# Sequence changes in an antibody Fv against a GIY-YIG domain protein

The target was a GIY-YIG domain-containing protein from Bacteria candidate phyla: MYYVYLLVSLKTKELYIGYTNNLEKRLGAHNTNKSYSTKNKGPWIVVYCEMYKSKEDAKIREHRLKNYGQALNELKKRITGSLSLANLVREEVYKFGT

The starting binder was an antibody Fv: VH: QLQLQESGPGLVKPSETLTLTCTVSGGSMSLITGLEVWIRQPPGKGLEWIGQIFGLNAIVYNPSLKSRVTVSVDTSKNQFSLKLNSVAATDTALYYCARGPRATSKSSKPIWGQGTLVTVSS VL: QSALTQPASVSGSPGQSITISCTGTSSDARLLKYVSWYQQHPGKAPELMIYKVSNRASGVSDRFSGSKSGNTASLTISGLQAEDEADYYCSSVNDNFQLVFGGGTKLTVL

Predicted starting complex, target first:
Amino acid sequence: MYYVYLLVSLKTKELYIGYTNNLEKRLGAHNTNKSYSTKNKGPWIVVYCEMYKSKEDAKIREHRLKNYGQALNELKKRITGSLSLANLVREEVYKFGT
Amino acid sequence: QLQLQESGPGLVKPSETLTLTCTVSGGSMSLITGLEVWIRQPPGKGLEWIGQIFGLNAIVYNPSLKSRVTVSVDTSKNQFSLKLNSVAATDTALYYCARGPRATSKSSKPIWGQGTLVTVSS
Amino acid sequence: QSALTQPASVSGSPGQSITISCTGTSSDARLLKYVSWYQQHPGKAPELMIYKVSNRASGVSDRFSGSKSGNTASLTISGLQAEDEADYYCSSVNDNFQLVFGGGTKLTVL
């Protein structure tokens, strides 16, 4: 299975779009600064994931989300609740230590 | 009412690996909005943060321990765990697990376990 | 050594007000954007008293108040009582979401 996923940085609020055949391992790499593209912007929270049987279909989807703002904006409209949860995680941290 | 309980060995030999488990009862862990924390306190000394997990396996470690420490989650068992490799006498401490207060929760306080003492000795 | 500095000990008599300070190092003033204070009695887990500088946690007496000026946060306990004798820790979170605790302050009630 091939996954296309969206992350939100707790630090910068940026979105990151990626694809992988091993989501758990890939998320670990993003949050341990072992991924160049997300290095020093962690921690990262997953807000959305899609699965494809075809690697090529997943790569096409990732490309469209990265390069066509309409595709990303339409996805954001479907996941407003998930995007809000990243903000709630930040508030839990500030309530614990700050 | 959420409760946290640390479990693991009370005695570990130098150079071995310490493994502790925190069991959450009275509610379930959330992988998207949960905050799970490990903290230790050497006898008679201050609190030291070890590391934490944000919901979906996003992990941050104390830089001084980063090379030796791993934390993990098992949601099927309502548990999160600490693994500390290559322990030495300076790792002797009372180990706490804690959970951050939910931003959507009526509770305004973090929840701490009672702590478990780990002694590193031959 | 901690990036948050607290005095090792403070003391006061019953009924007095006392203040415990928590100072960020000059190289990292961002640690003091928000500050929490924990109380720890012997043999017990720490308990949150103040969060986000000045908000009292649920069930905490209004004798406890928090403030910040510059890179120093302060916990003030008014009407000091015997049960206030404990260790007190400040804490903060940096931009990398790493928790930092101060070294702790032992409060003795004379």

Residues are numbered sequentially along each chain, without an antibody numbering scheme. All structures were predicted, and every effect on binding was judged from a model's assessment of the interface rather than measured.

The site comprised the target's final helix (L85 to F96), its G97–T98 tail, and a neighbouring patch around L10, K11 and P43 to V46. Target F96 lay between the antibody chains, surrounded by hydrophobic residues including heavy-chain L35, V37, I39 and W112. Each round modified the best design so far, called the template.

## Round 1: heavy-chain N57S

Heavy-chain N57S left predicted binding about the same. In CDR-H2, the asparagine had only grazed target N31, whereas serine hydrogen-bonded to the backbone of target V46. That bond brought no clear advantage alone, and the starting design remained the template.

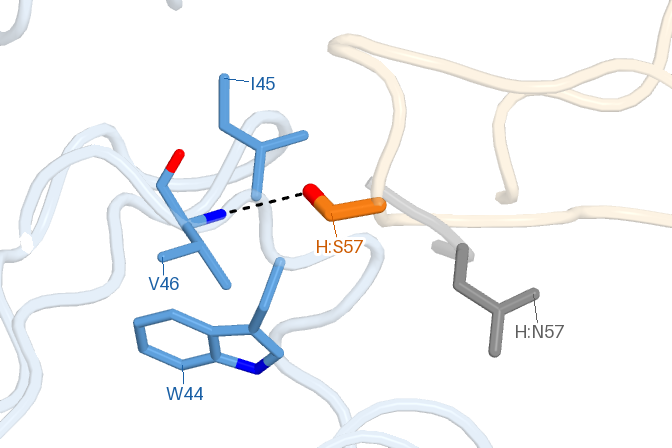
Heavy-chain N57S, with the old side chain in gray, the new one in orange, and target W44, I45 and V46 in blue. These views use one predicted model apiece and draw its polar contacts as dashes; the description keeps to bonds found in a majority of the models.

## Round 2: heavy-chain V37Y + light-chain S36I + F97M

Heavy-chain V37Y + light-chain S36I + F97M ranked worse and was dropped. Tyrosine still touched target F96, and methionine kept most of the phenylalanine's contacts, but isoleucine lost the serine's hydrogen bond to target T98. Target F96 also lost contact with heavy-chain L35 and W112 and its bond to light-chain Y38, suggesting that the larger residues crowded its pocket.

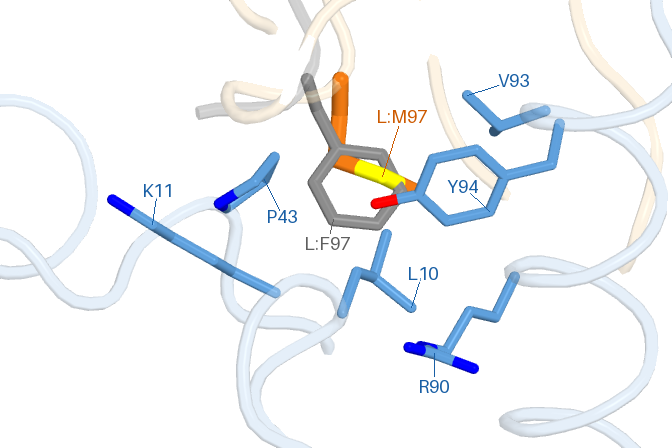
Light-chain F97M among target L10, K11, P43, R90, V93 and Y94.

## Round 3: heavy-chain P101S + light-chain S36Y

Computed binding went down with heavy-chain P101S + light-chain S36Y, so the template stood. Serine in CDR-H3 gave up most of the proline's packing against target K95 and F96. Tyrosine in CDR-L1 bonded to the target backbone at Y94 instead of T98, and the salt bridge between light-chain K52 and target E91 disappeared. Either change could have been responsible.

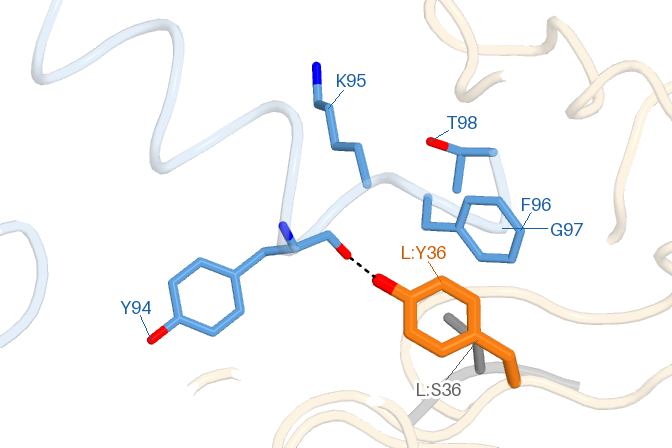
Light-chain S36Y beside target Y94 to T98.

## Round 4: heavy-chain P101G + light-chain L99T

Heavy-chain P101G + light-chain L99T ranked about level with the template and was not kept. Glycine exchanged the proline's packing for a backbone hydrogen bond to target E92, while threonine in CDR-L3 lost the leucine's contact with target F96. Neither original side chain appeared essential, although opposing effects may have cancelled.

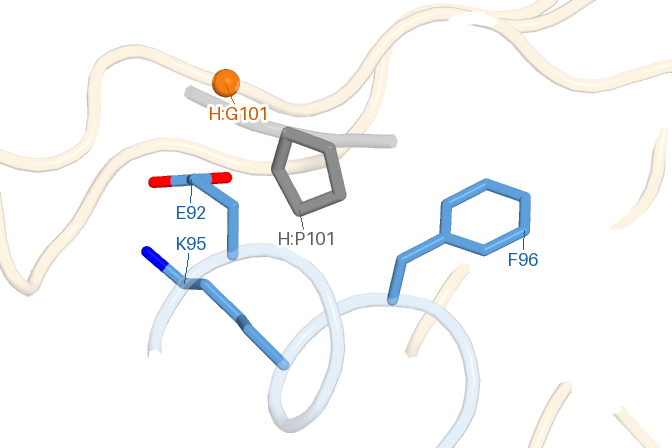
Heavy-chain P101G with target E92, K95 and F96.

## Round 5: light-chain V35E

With light-chain V35E, predicted binding was essentially unchanged, and the template was retained. Valine and glutamate alike only brushed target T98, which probably explains why this CDR-L1 position tolerated a charge. Light-chain F97 lost contact with target K11 at no evident cost.

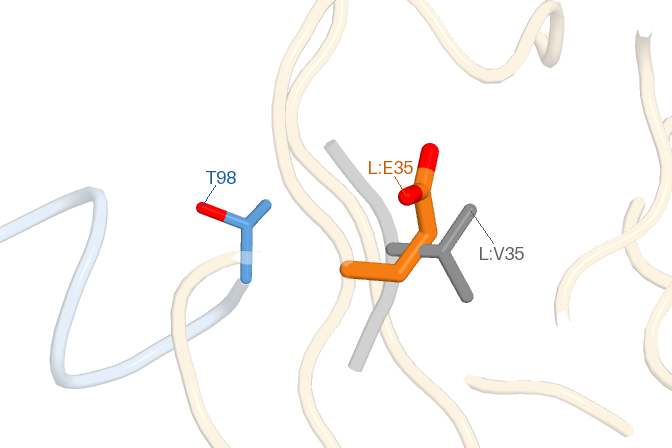
Light-chain V35E near target T98.

## Round 6: heavy-chain F54L + N57S

Heavy-chain F54L + N57S was predicted to bind better and became the template. Leucine kept the phenylalanine's contacts with target L10, P43 and V89 but no longer reached target V93. Serine both rested against target V46 and bonded to its backbone.

Because N57S alone had been neutral, the gain pointed to F54L, by itself or together with the serine. A smaller aliphatic side chain may have fitted this hydrophobic patch more easily than a rigid ring.

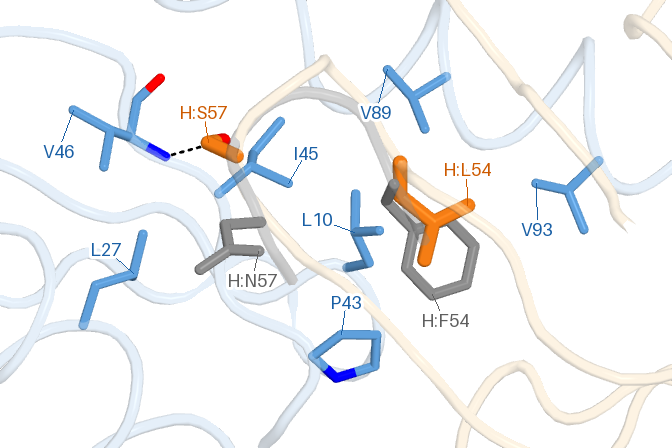
Heavy-chain F54L + N57S with target L10, P43, V46, V89 and V93.

## Round 7: heavy-chain T33L + S108A + light-chain F97L

Predicted binding was far weaker for heavy-chain T33L + S108A + light-chain F97L, which was discarded. Heavy-chain L33 reached target L88, but position 108 lost its backbone hydrogen bond to target K95. The light-chain leucine gave up target P43 and V93 while gaining Y94, and heavy-chain L54 left target L10 and P43. Poorer coverage of that patch plausibly contributed, though no single change could be blamed.

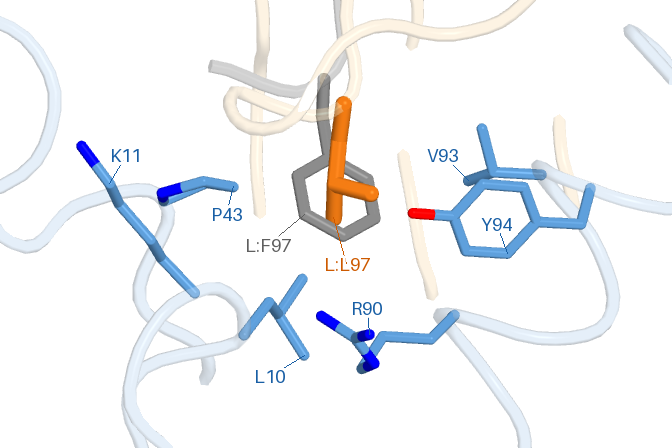
Light-chain F97L among target L10, K11, P43, R90, V93 and Y94.

## Round 8: heavy-chain A58I + light-chain V93Y

Heavy-chain A58I + light-chain V93Y ranked far worse and was set aside. The alanine had skirted target N31 and P43 to I45, and the valine had nestled against target V93, G97 and T98. Both replacements added bulk that may not have fitted, but the variant could not be placed reliably on the target, leaving no contacts to test that explanation.

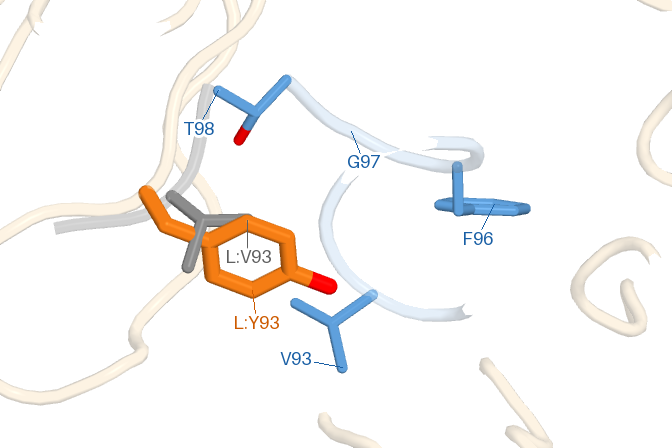
Light-chain V93Y with target V93, F96, G97 and T98.

## Round 9: heavy-chain A58G + P101G

Computed binding held steady under heavy-chain A58G + P101G, and neither change was adopted. Position 58 stayed at the margin of the interface, while position 101 lost its packing against target K95 and F96. New contacts elsewhere, including a backbone hydrogen bond from heavy-chain S57 to target N31, may have compensated.

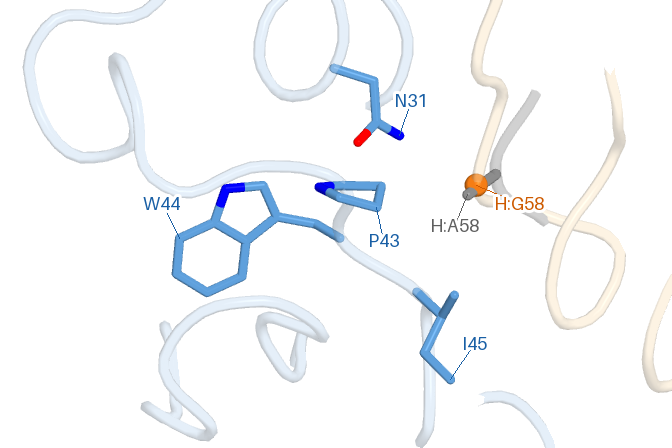
Heavy-chain A58G near target N31, P43, W44 and I45.

## Round 10: heavy-chain L54H

The single change heavy-chain L54H was predicted to bind worse, so leucine stayed. Histidine kept target V89 and hydrogen-bonded to target E92, but it abandoned target L10 and P43. Heavy-chain S57 also lost its bond to target V46. The new polar contact apparently could not replace nonpolar coverage of this patch.

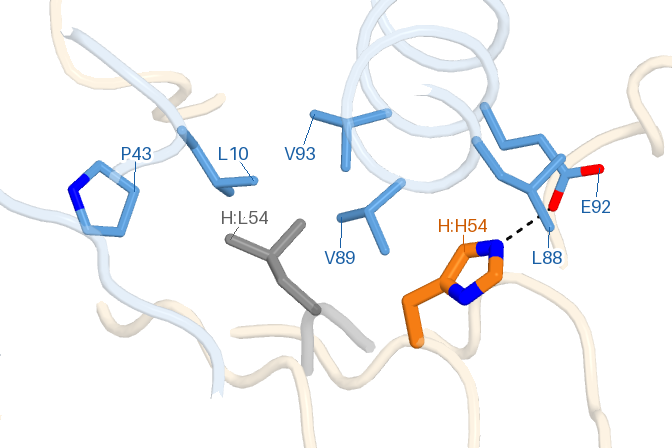
Heavy-chain L54H with target L10, P43, V89 and E92.

## Round 11: heavy-chain L35F + light-chain N96D + F97L

Heavy-chain L35F + light-chain N96D + F97L weakened predicted binding and was rejected. Heavy-chain F35 touched the same target residues as leucine but lacked its backbone bond to target E92. Aspartate turned a hydrogen bond with target K11 into a salt bridge, while light-chain L97 gained target Y94 and lost R90 and V93. F97L again accompanied a decline, without being isolated as its cause.

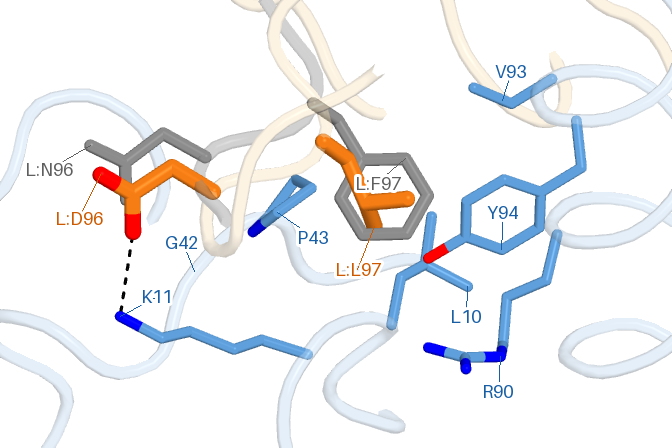
Light-chain N96D + F97L with target L10, K11, P43, R90, V93 and Y94.

## Round 12: heavy-chain S57G

Heavy-chain S57G ranked worse, and serine was retained. Glycine lost both the packing and the hydrogen bond at target V46, leaving only glancing contact with target L27 and N31. Heavy-chain L54 also slipped off target L10. Since asparagine had matched serine in round 1, the penalty may have reflected a more flexible loop as much as the missing bond.

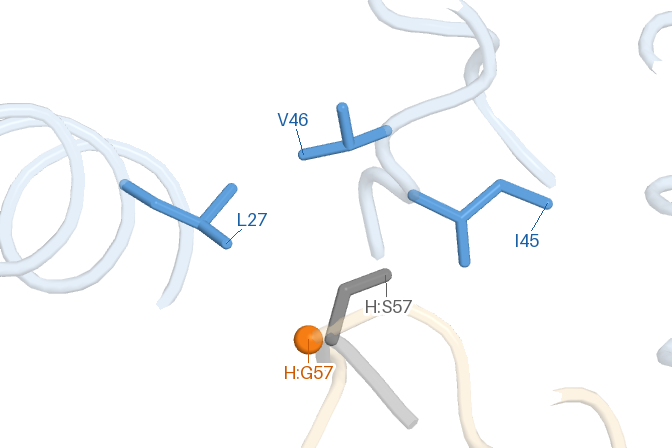
Heavy-chain S57G beside target L27, I45 and V46.

## Round 13: heavy-chain S57G + A58G + P101G

For heavy-chain S57G + A58G + P101G, computed binding went down and the template stayed. Position 57 traded target V46 for a backbone bond to target N31, position 58 remained peripheral, and position 101 released target K95 and F96. Heavy-chain L56 picked up a backbone bond to target V46, but heavy-chain L54 lost target L10 and V89. The other two changes had been neutral together, which implicated S57G.

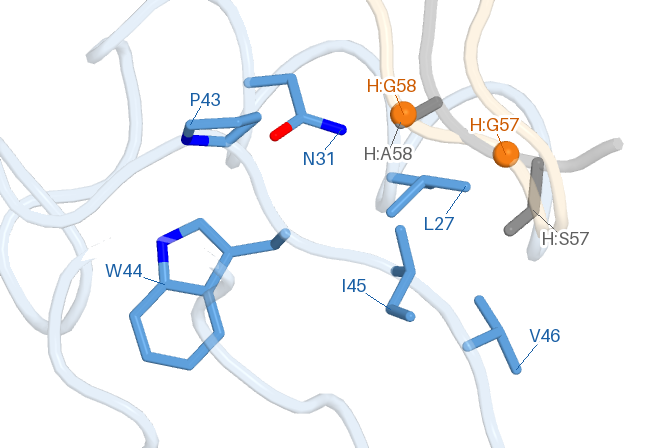
Heavy-chain S57G + A58G with target L27, N31 and P43 to V46.

## Round 14: heavy-chain V60T

Heavy-chain V60T made little difference to predicted binding and was not carried forward. Threonine lay against target P43 just as valine had. The two have nearly the same branched shape, which seemed to matter more here than polarity.

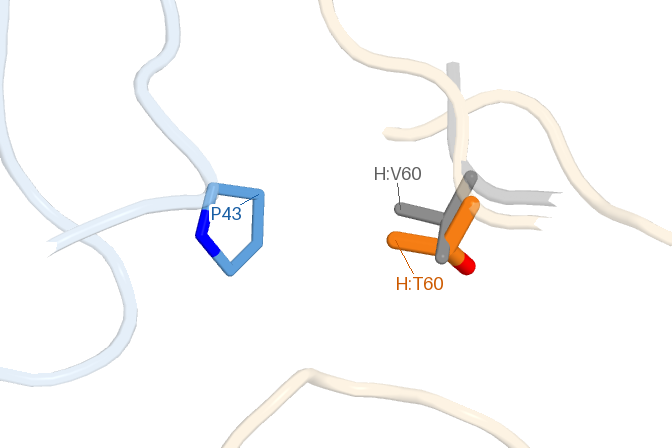
Heavy-chain V60T beside target P43.

## Round 15: heavy-chain G34A + P101G + R102E

Computed binding went up with heavy-chain G34A + P101G + R102E, and all three entered the template. In CDR-H1, alanine set a methyl group against target L88 and V89, where glycine had made little contact. Heavy-chain G101 replaced the proline's packing with a backbone bond to target E92, as heavy-chain L35 lost its own bond to that residue. Position 102 hardly met the target before or after.

P101G had brought no gain in earlier combinations, making the alanine's packing a plausible explanation. The charge reversal near acidic target E92, or a joint effect, could not be excluded.

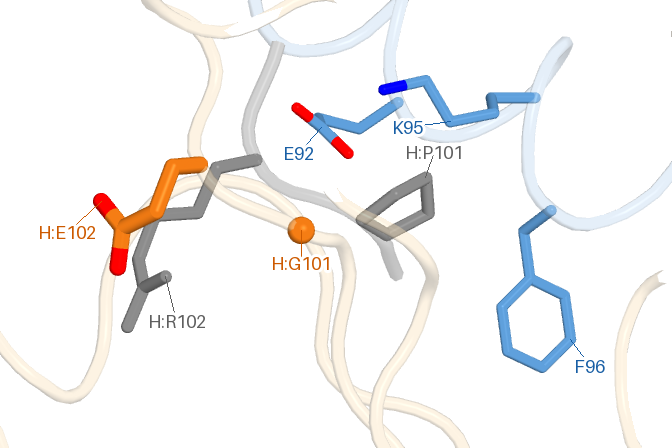
Heavy-chain P101G + R102E with target E92, K95 and F96.

## Round 16: light-chain N96D

On its own, light-chain N96D ranked about the same, so asparagine remained. Its hydrogen bond to target K11 again became a salt bridge. The added attraction may have been offset by the cost of stripping water from a charged group.

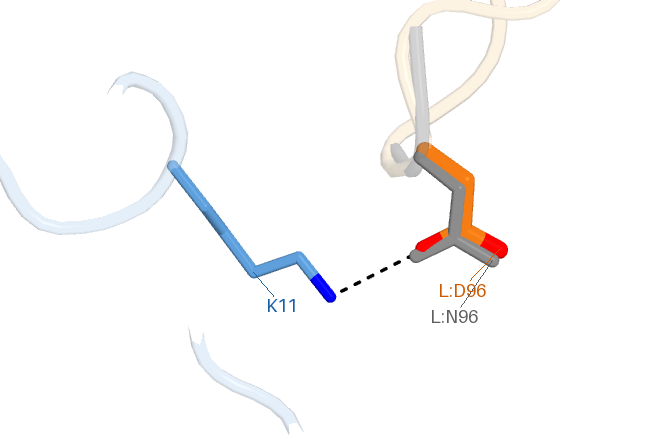
Light-chain N96D beside target K11.

## Round 17: light-chain L99G

Predicted binding was stronger with light-chain L99G, which joined the template. Leucine had pressed against target F96 and G97, whereas glycine scarcely touched the target. Target T98 left light-chain Y34 and S36, settled against heavy-chain W49 and hydrogen-bonded to heavy-chain Q52. Removing the side chain apparently opened room for the target's tail between the chains, a rearrangement not seen with threonine in round 4.

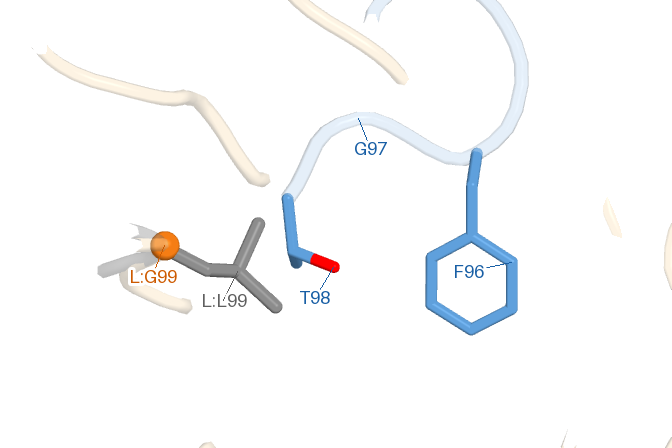
Light-chain L99G with target F96, G97 and T98.

## Round 18: heavy-chain G55K + G101P

Heavy-chain G55K + G101P was predicted to bind far worse and was not kept. Proline regained target K95 and F96 at the expense of the bond to target E92. Lysine, like the glycine before it, made only marginal contact, yet heavy-chain L54 and S57 lost their packing against target V89 and V46, respectively. Earlier templates had accommodated the proline, so distortion of CDR-H2 by lysine seemed the likelier cause, although it was not tested alone.

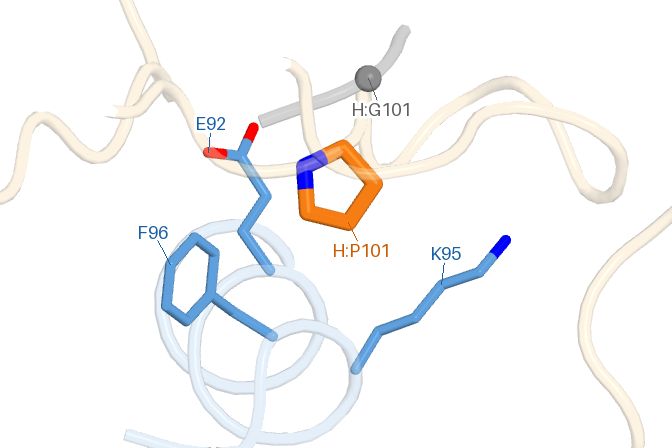
Heavy-chain G101P with target E92, K95 and F96.

## Heavy-chain G34A + F54L + N57S + P101G + R102E + light-chain L99G

The best design overall combined the changes from rounds 6, 15 and 17. It ranked far better than the start, and its interface was predicted with confidence.

Its sequence was: VH: QLQLQESGPGLVKPSETLTLTCTVSGGSMSLITALEVWIRQPPGKGLEWIGQILGLSAIVYNPSLKSRVTVSVDTSKNQFSLKLNSVAATDTALYYCARGGEATSKSSKPIWGQGTLVTVSS VL: QSALTQPASVSGSPGQSITISCTGTSSDARLLKYVSWYQQHPGKAPELMIYKVSNRASGVSDRFSGSKSGNTASLTISGLQAEDEADYYCSSVNDNFQGVFGGGTKLTVL

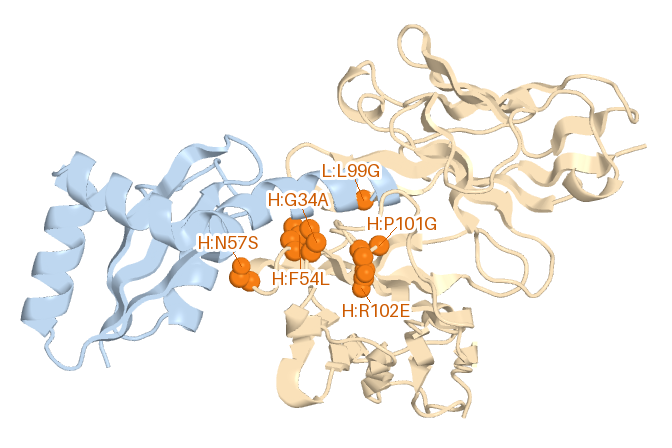
The whole final complex, with the target in pale blue, the binder in pale orange, and side chains that differ from the start as orange spheres.

## What the target wanted from a binder

The predictions favored a hydrophobic pocket for target F96, lined by heavy-chain L35, V37, I39, A98, P110 and W112. Light-chain S36, Y38, S91 and S92 held the adjacent target backbone through hydrogen bonds. Glycine was preferred at light-chain 99, apparently letting target T98 reach heavy-chain W49 and Q52.

Over target L10 and P43, the favored pairing was leucine at heavy-chain 54 and phenylalanine at light-chain 97, with heavy-chain S57 bonding to target V46 nearby. Along the helix, small residues at heavy-chain 34 and 101 were favored as a set with heavy-chain E102. Light-chain K52 paired with target E91, while light-chain 96 accepted asparagine or aspartate opposite target K11.

The clearest changes to avoid were histidine at heavy-chain 54 and glycine at heavy-chain 57, each of which weakened predicted binding alone. Evidence from combinations also argued against bulkier residues at light-chain 36 and 93 or heavy-chain 35, 37, 55 and 58, and against removing the aromatic ring at light-chain 97. Overall, the predictions appeared to reward close nonpolar fit and room for the target's tail more than an isolated extra hydrogen bond or salt bridge.